Edits to a nanobody against cold shock-like protein CspE

Target, cold shock-like protein CspE: MSKIKGNVKWFNESKGFGFITPEDGSKDVFVHFSAIQSNGFKTLAEGQSVEFEITEGAKGPSAANVISL
Starting nanobody, numbered sequentially from its first residue: QVQLQESGGGTVQPGGSLKLSCSAAPELAPYISLMGWFRQAPGQEREFVAGIYMRGGIAYYADSVKGRFTISRDNAMNAVYLQMNSVKAEDTAVYYCAAYVKFRSSSGSRYFNYWGQGTQVTVSS

In silico complex, binder last:
Amino acid sequence: MSKIKGNVKWFNESKGFGFITPEDGSKDVFVHFSAIQSNGFKTLAEGQSVEFEITEGAKGPSAANVISL
Amino acid sequence: QVQLQESGGGTVQPGGSLKLSCSAAPELAPYISLMGWFRQAPGQEREFVAGIYMRGGIAYYADSVKGRFTISRDNAMNAVYLQMNSVKAEDTAVYYCAAYVKFRSSSGSRYFNYWGQGTQVTVSS
Repeated sequence: MSKIKGNVKWFNESKGFGFITPEDGSKDVFVHFSAIQSNGFKTLAEGQSVEFEITEGAKGPSAANVISL
Repeated sequence: QVQLQESGGGTVQPGGSLKLSCSAAPELAPYISLMGWFRQAPGQEREFVAGIYMRGGIAYYADSVKGRFTISRDNAMNAVYLQMNSVKAEDTAVYYCAAYVKFRSSSGSRYFNYWGQGTQVTVSS
């Protein structure tokens, strides 16, 4: 699938999820911490630039293979 | 000053158990988002072992340790623990405690990783 760029809208560190705003203006995409690709800790910061893919999740589209830029 | 202090390393037989502990300095604790454990065997890159969100308590693990290791936290003690069960020879490594810390400033948030000095775990008959 195509890689998409965006910025983290918010990420709740107590619940381990948040939303990413795609740079192309499409709707915000749900992200769970398990989708984060990191050699370190799996977390995201508000405003952080990311690259990701969209997959079908239980509650609609979800981010996958989320990489910090 | 020591910000993260590990303890509990040592020698354990294959199939045995060992518990590692790490405490965070009180002045660091309010800024910690996640804590966890990494390990490095000789000639190898440091690898993630387990992590835990300090506020929500959500834990996650490297595939190589799932079902054998358990990470837990004690927010009153500013501490995390790694219970190592059914240990294998490939678990031999220096284990590092780590913390992901958020520092807020007037120009925004900054993030830092803090590391302990490491504690040796040796799985040997």
Every structure and every verdict on binding below comes from computation, not from an experiment.

Trial 1 applies three edits to the starting design, which serves as the first reference: L34Y in CDR1, with Y53D and I58L in CDR2. Together they are expected to hurt binding badly, so the reference stays as it is. In the reference, Leu34 lies against the target's Phe41 and Thr43, while Ile58 covers its Lys15 and Phe33. Tyr53 touches the target's Phe11, Glu13 and Phe33, and its side chain hydrogen-bonds to the backbone of Lys42. With the edits, the model can no longer place the nanobody reliably. A likely contributor is Asp53, which has no aromatic ring to offer those phenylalanines, though the three edits are not separated.

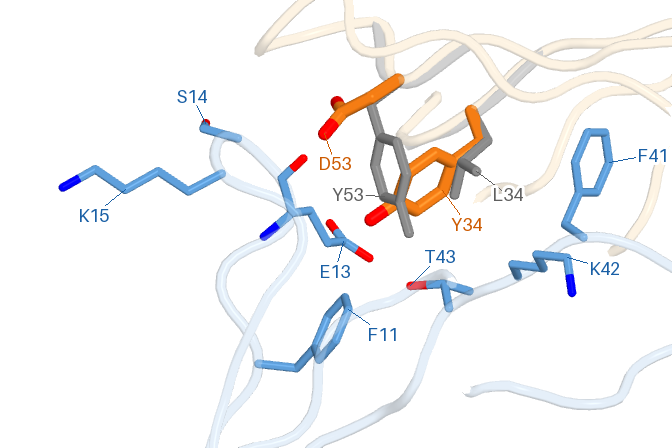
Close-up of L34Y and Y53D, old side chains gray, new ones orange and target residues blue, including Glu13, Phe41 and Lys42. These views use one predicted model apiece and draw its polar contacts as dashes; only those that persist from model to model count as bonds in the text.

Trial 2 tests G56I, in CDR2. It is expected to make no real difference, and the reference is kept. Gly56 has only a slight contact with the target's Ser14, and Ile56 rests on it more fully. Around it, contacts are traded: the binder's Ser33 and Leu34 now touch Glu13 and its Phe48 reaches Gly40, but Tyr53 loses Phe11, Ile58 loses Lys15 and Tyr60 loses Phe33. The gains and losses probably offset each other.

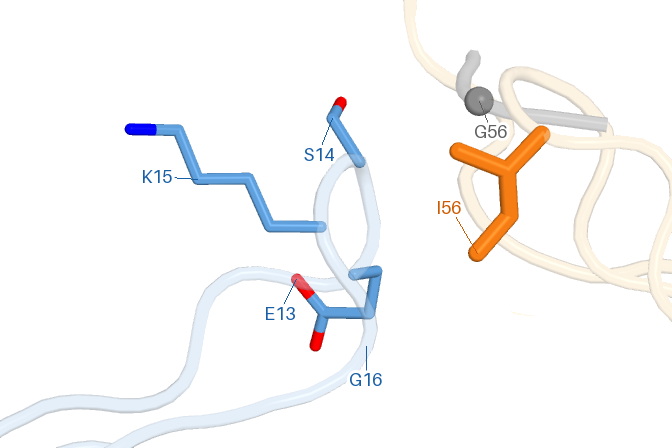
Close-up of G56I, with the target's Glu13, Ser14, Lys15 and Gly16.

Trial 3 tests S106R, in CDR3. This too is expected to leave binding about where it was, so the reference does not change. Neither Ser106 nor Arg106 holds a lasting contact with the target, and the only gain is the binder's Arg55 touching Ser14. A charged side chain that meets nothing on the target probably has little to contribute.

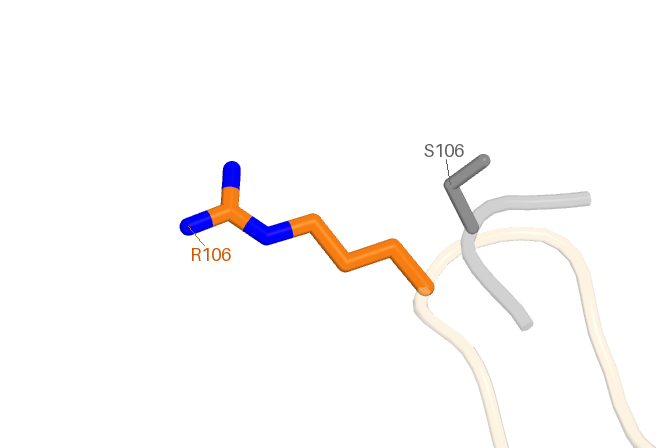
Close-up of S106R, with no target residue near enough to be drawn.

Trial 4 tests Y53R on its own. It is expected to hurt badly, and the reference stands. Arg53 does form a salt bridge with the target's Glu13, but the contacts with Phe11 and Phe33 and the hydrogen bond to the Lys42 backbone all go. The whole pose shifts as well: Ile58 leaves Lys15 and Phe33, and Tyr60 swaps Phe33 for Glu13. Tyr100 gains a hydrogen bond to the backbone of Thr43, and Phe48 now meets Phe41. One new charge pair apparently does not make up for the lost aromatic contacts.

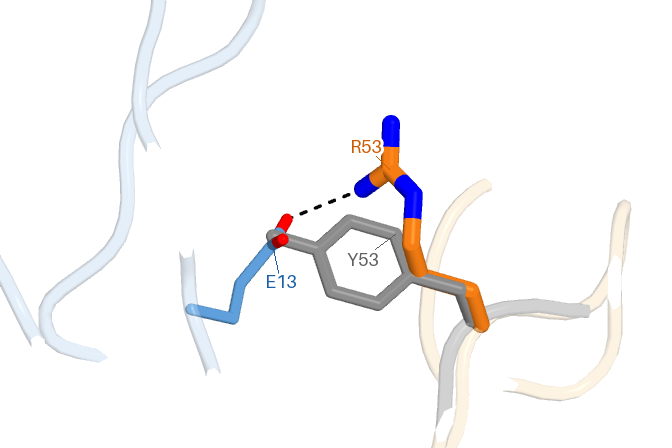
Close-up of Y53R, with the target's Glu13.

Trial 5 tests Y100R, in CDR3. This edit is expected to help, and the design carrying Arg100 becomes the reference. Tyr100 lies on the target's Phe41 and Thr43. Arg100 keeps both contacts and adds a salt bridge with Glu13, while the binder's Ser33 and Leu34 also touch Glu13 and Arg55 touches Ser14. Since this is a single edit, the gain belongs to it, and the added charge pairing is the plausible reason.

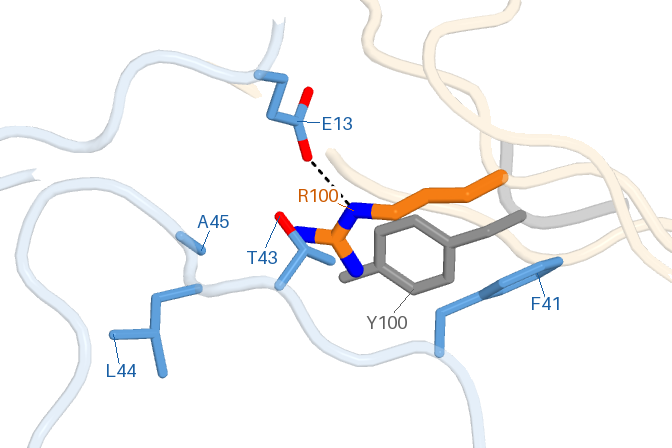
Close-up of Y100R, with the target's Glu13, Phe41, Thr43, Leu44 and Ala45.

Trial 6 combines L34F, Y53R and R100S on the new reference. The set is expected to hurt badly, so Arg100 and the rest of the reference remain. Before the edits, Leu34 touches Glu13, Phe41 and Thr43, Tyr53 keeps its aromatic contacts and its hydrogen bond, and Arg100 pairs with Glu13. Afterwards the model finds no dependable placement. Arg53 is already predicted to be harmful alone, and Ser100 is too short and uncharged to replace what Arg100 does. How much Phe34 adds is unknown.

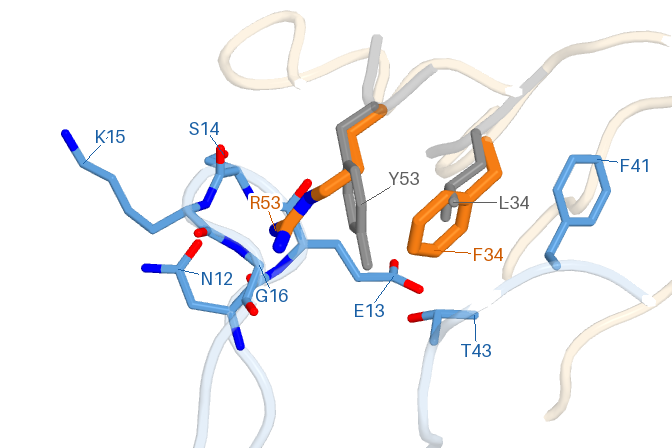
Close-up of Y53R and L34F, with target residues including Glu13, Lys15, Phe41 and Thr43.

Trial 7 pairs Y53V with I58T, both in CDR2. Binding is expected to suffer a large loss, and the reference is unchanged. Val53 touches only the target's Ser14, giving up Phe11, Glu13, Gly16, Phe33 and the hydrogen bond to Lys42. Thr58 holds on to Phe33 but loses Lys15. Farther away, Leu34 leaves Glu13 and Tyr111 loses its hydrogen bond to the backbone of Glu46. Both new side chains are smaller, which probably leaves the target less well covered.

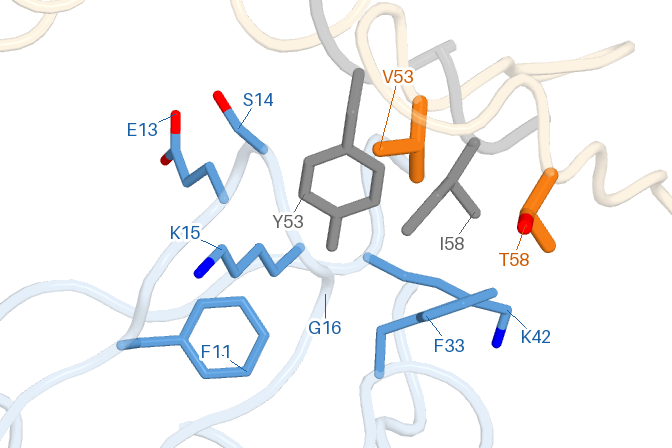
Close-up of Y53V and I58T, with target residues including Phe11, Glu13, Phe33 and Lys42.

Trial 8 brings together L34T, I58L and Y111Q, one edit in each CDR. The combination is expected to hurt, though less drastically than the previous one, and it is not carried forward. Thr34 keeps Phe41 but drops Glu13 and Thr43, Leu58 keeps Phe33 but drops Lys15, and Gln111 stays on Ala45 without the hydrogen bond to the Glu46 backbone. Arg100 also loses its salt bridge with Glu13, which the binder's Lys102 takes up instead. The thinner contacts at all three positions fit the result, but no single edit can be blamed.

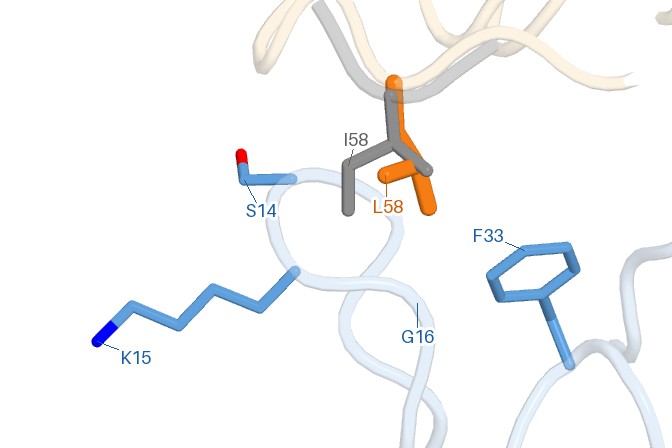
Close-up of I58L, with the target's Ser14, Lys15, Gly16 and Phe33.

Trial 9 applies Y53K, I58L and N113Q. It is expected to hurt badly, and the reference holds. Asn113, in CDR3, has only a marginal contact with the target's Phe41, so the more important changes are probably in CDR2, where Tyr53 and Ile58 meet Phe11, Lys15 and Phe33. The model no longer settles on a reliable pose. Lysine, like arginine, lacks tyrosine's aromatic ring, which may be the main problem.

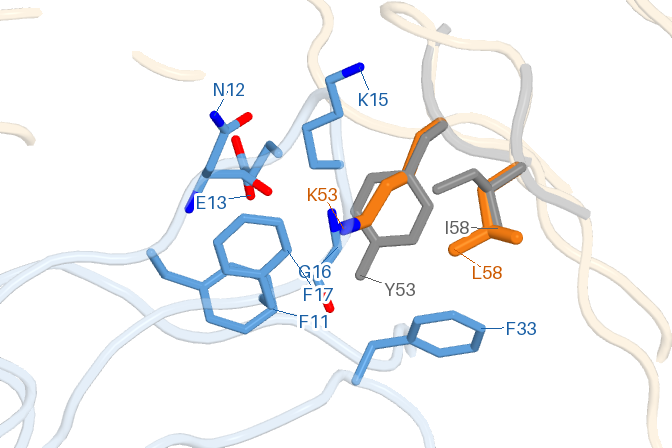
Close-up of Y53K and I58L, with target residues including Phe11, Glu13, Lys15 and Phe33.

Trial 10 tests L34E alone. The edit is expected to hurt, and Leu34 stays in the reference. Glu34 still touches the target's Phe41 and forms a hydrogen bond with Thr43, but contact with Glu13 is gone. So are the hydrogen bond from Ser33 to Glu13, the salt bridge from Arg100 to Glu13, and Tyr111's bond to the Glu46 backbone. A negative charge placed near the target's own Glu13 is a reasonable explanation.

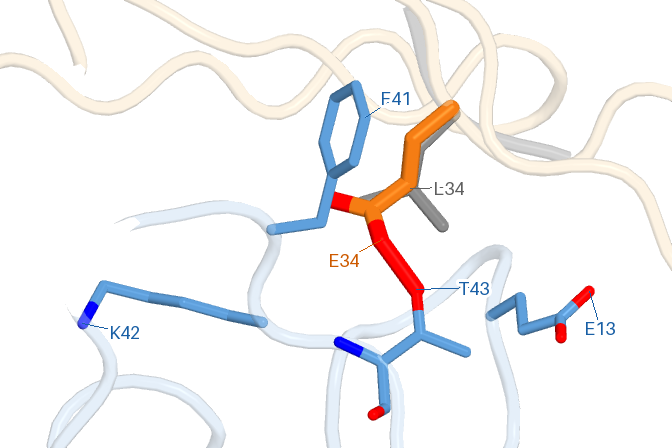
Close-up of L34E, with the target's Glu13, Phe41, Lys42 and Thr43.

Trial 11 pairs L34F with I58Q. Expect a large loss from this pair; the reference is kept. Leu34 and Ile58 hold two separate patches, Glu13, Phe41 and Thr43 for the first and Lys15 and Phe33 for the second, and the edited design has no trustworthy pose on either. Gln58 puts a polar group where a greasy one met Phe33, a possible cause, but the pair is not separated.

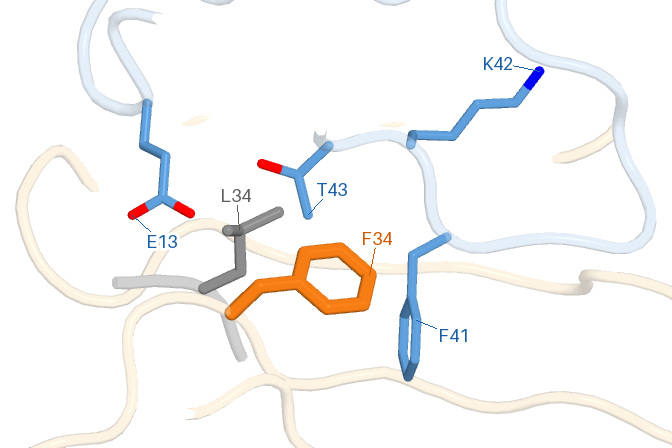
Close-up of L34F, with the target's Glu13, Phe41, Lys42 and Thr43.

Trial 12 combines Y53V with A98M. These edits are expected to hurt badly, and neither is kept. Ala98, in CDR3, sits against the target's Phe41, where methionine is much bulkier. Val53 again lacks the aromatic ring that reaches Phe11 and Phe33. The model loses its grip on the pose, and either change could be responsible.

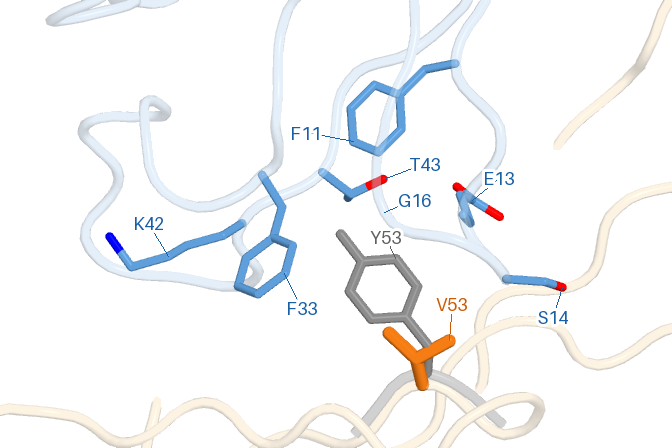
Close-up of Y53V, with target residues including Phe11, Glu13, Phe33 and Lys42.

Trial 13 applies S33N, Y53K and Y111L. It is expected to do serious harm, so the reference stays put. Ser33 hydrogen-bonds to the target's Glu13, and Tyr111 lies on Ala45 while bonding to the Glu46 backbone. No reliable pose survives the edits. Leu111 cannot make that hydrogen bond, and Lys53 repeats a substitution already seen in a failing set, so the blame remains shared.

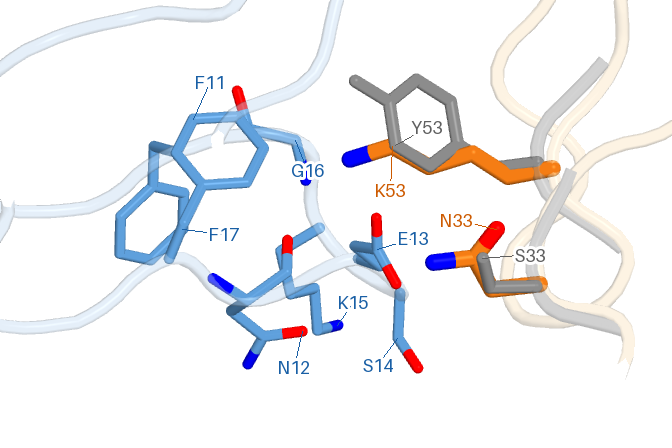
Close-up of Y53K and S33N, with target residues including Phe11, Glu13, Ser14 and Lys15.

Trial 14 pairs Y53F with K102R, the latter in CDR3. The pair is expected to help, and both edits enter the reference alongside Arg100. Phe53 gives up Phe11 and the hydrogen bond to Lys42 but stays on Glu13, Gly16 and Phe33. Lys102 has no lasting contact, whereas Arg102 forms a salt bridge with the target's Glu46. That new charge pair may outweigh the lost hydrogen bond, although the edits were not tried apart.

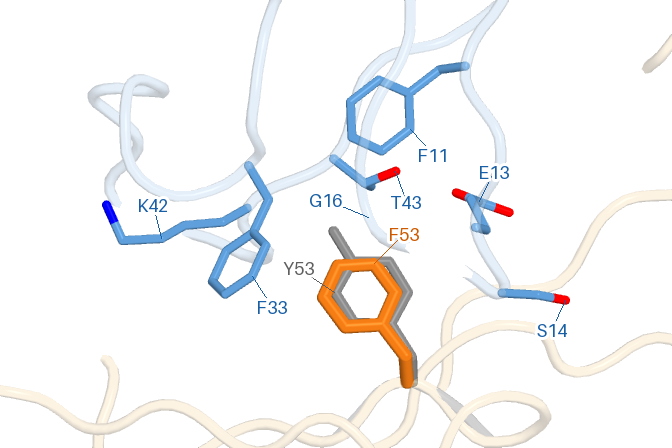
Close-up of Y53F, with target residues including Phe11, Glu13, Phe33 and Lys42.

Trial 15 combines I58V with R100Y. Together they are expected to hurt badly, and the reference keeps Ile58 and Arg100. Val58 stays on the target's Phe33 but loses Lys15. Tyr100 keeps Phe41 and Thr43 without the salt bridge to Glu13, a role Arg102 takes over. Ser33 also loses its hydrogen bond to Glu13, and Leu34 its contact there. Valine's smaller size may matter, but these contacts do not fully explain so large a drop.

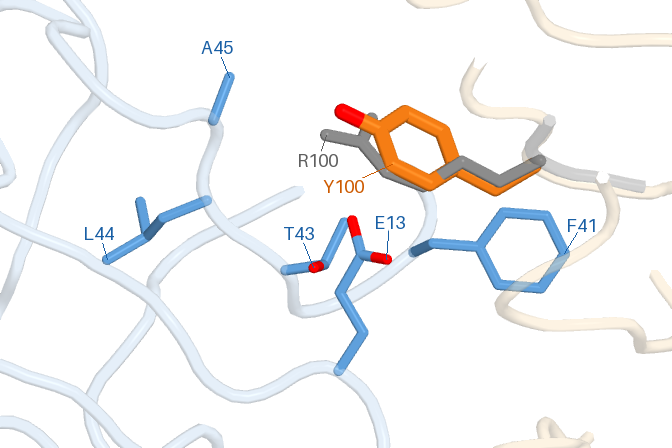
Close-up of R100Y, with the target's Glu13, Phe41, Thr43, Leu44 and Ala45.

Trial 16 applies S33L, L34Q and R100Y. This set is expected to help, and all three edits are carried forward. Leu33 still touches Glu13, without the hydrogen bond. Gln34 stays on Phe41 and hydrogen-bonds to the Lys42 backbone, while Tyr100 keeps Phe41 and Thr43 but gives up the salt bridge. Phe48 also gains Gly40. The new bond from an uncharged polar side chain may help offset the lost charge pair, but the edits cannot be ranked.

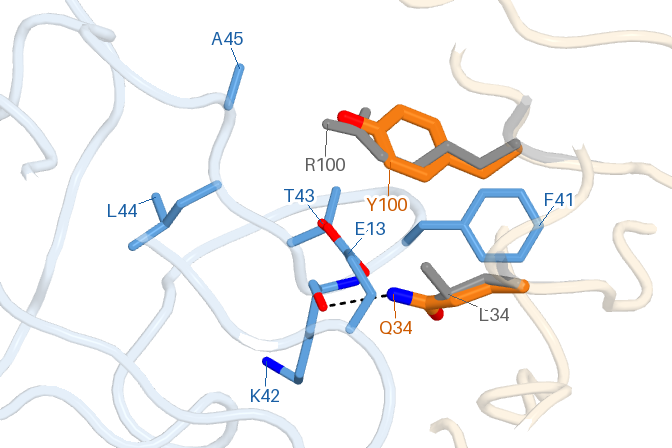
Close-up of R100Y and L34Q, with target residues including Glu13, Phe41, Lys42 and Thr43.

The design from trial 16 is the best overall, and is expected to bind far better than the start. It differs from the start by S33L, L34Q, Y53F and K102R; position 100 is back to tyrosine.

Final design: QVQLQESGGGTVQPGGSLKLSCSAAPELAPYILQMGWFRQAPGQEREFVAGIFMRGGIAYYADSVKGRFTISRDNAMNAVYLQMNSVKAEDTAVYYCAAYVRFRSSSGSRYFNYWGQGTQVTVSS

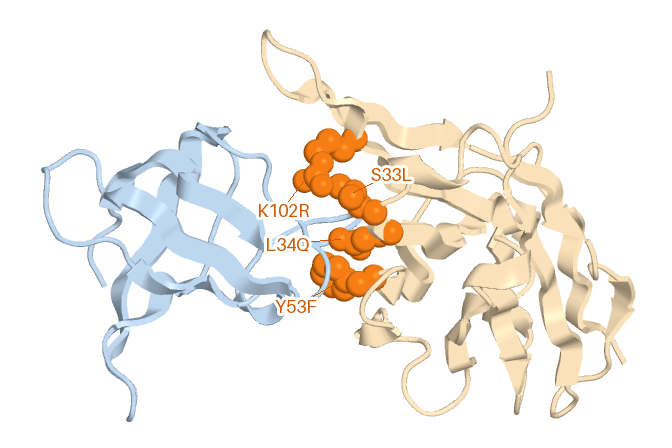
The whole final complex, target pale blue and binder pale orange, with the side chains that differ from the start as orange spheres.

What this target seems to want is an aromatic and greasy surface against its Phe33 and Phe41, with polar groups placed around the edges. Position 53 is the clearest case. The predictions favor tyrosine or phenylalanine there; arginine alone is predicted to be very harmful, and every set containing valine, lysine or aspartate fares badly too. At position 58 they favor keeping isoleucine on Lys15 and Phe33, since leucine, valine, threonine and glutamine appear only in losing sets, though never alone.

Position 34 suits leucine or, in the final combination, glutamine. Glutamate is best avoided so close to the target's Glu13, and phenylalanine, tyrosine and threonine have only appeared in losing sets. Position 100 needs a side chain that covers Phe41 and Thr43. Arginine beats tyrosine in the starting design, yet tyrosine returns in the best one, so the choice depends on its neighbors.

The remaining advice is more tentative. Leu33 and Arg102 arrive in winning sets without being tested alone, and Arg102's salt bridge to Glu46 is absent from the final model's contacts. Keeping Ala98 small against Phe41 and Tyr111 on Ala45 is the safer course, as their replacements occur only in losing sets. Positions 56 and 106 appear to offer little, at least with the isoleucine and arginine tried there. Above all, the predictions warn against trading aromatic contact at position 53 for a charge, even one that pairs with Glu13.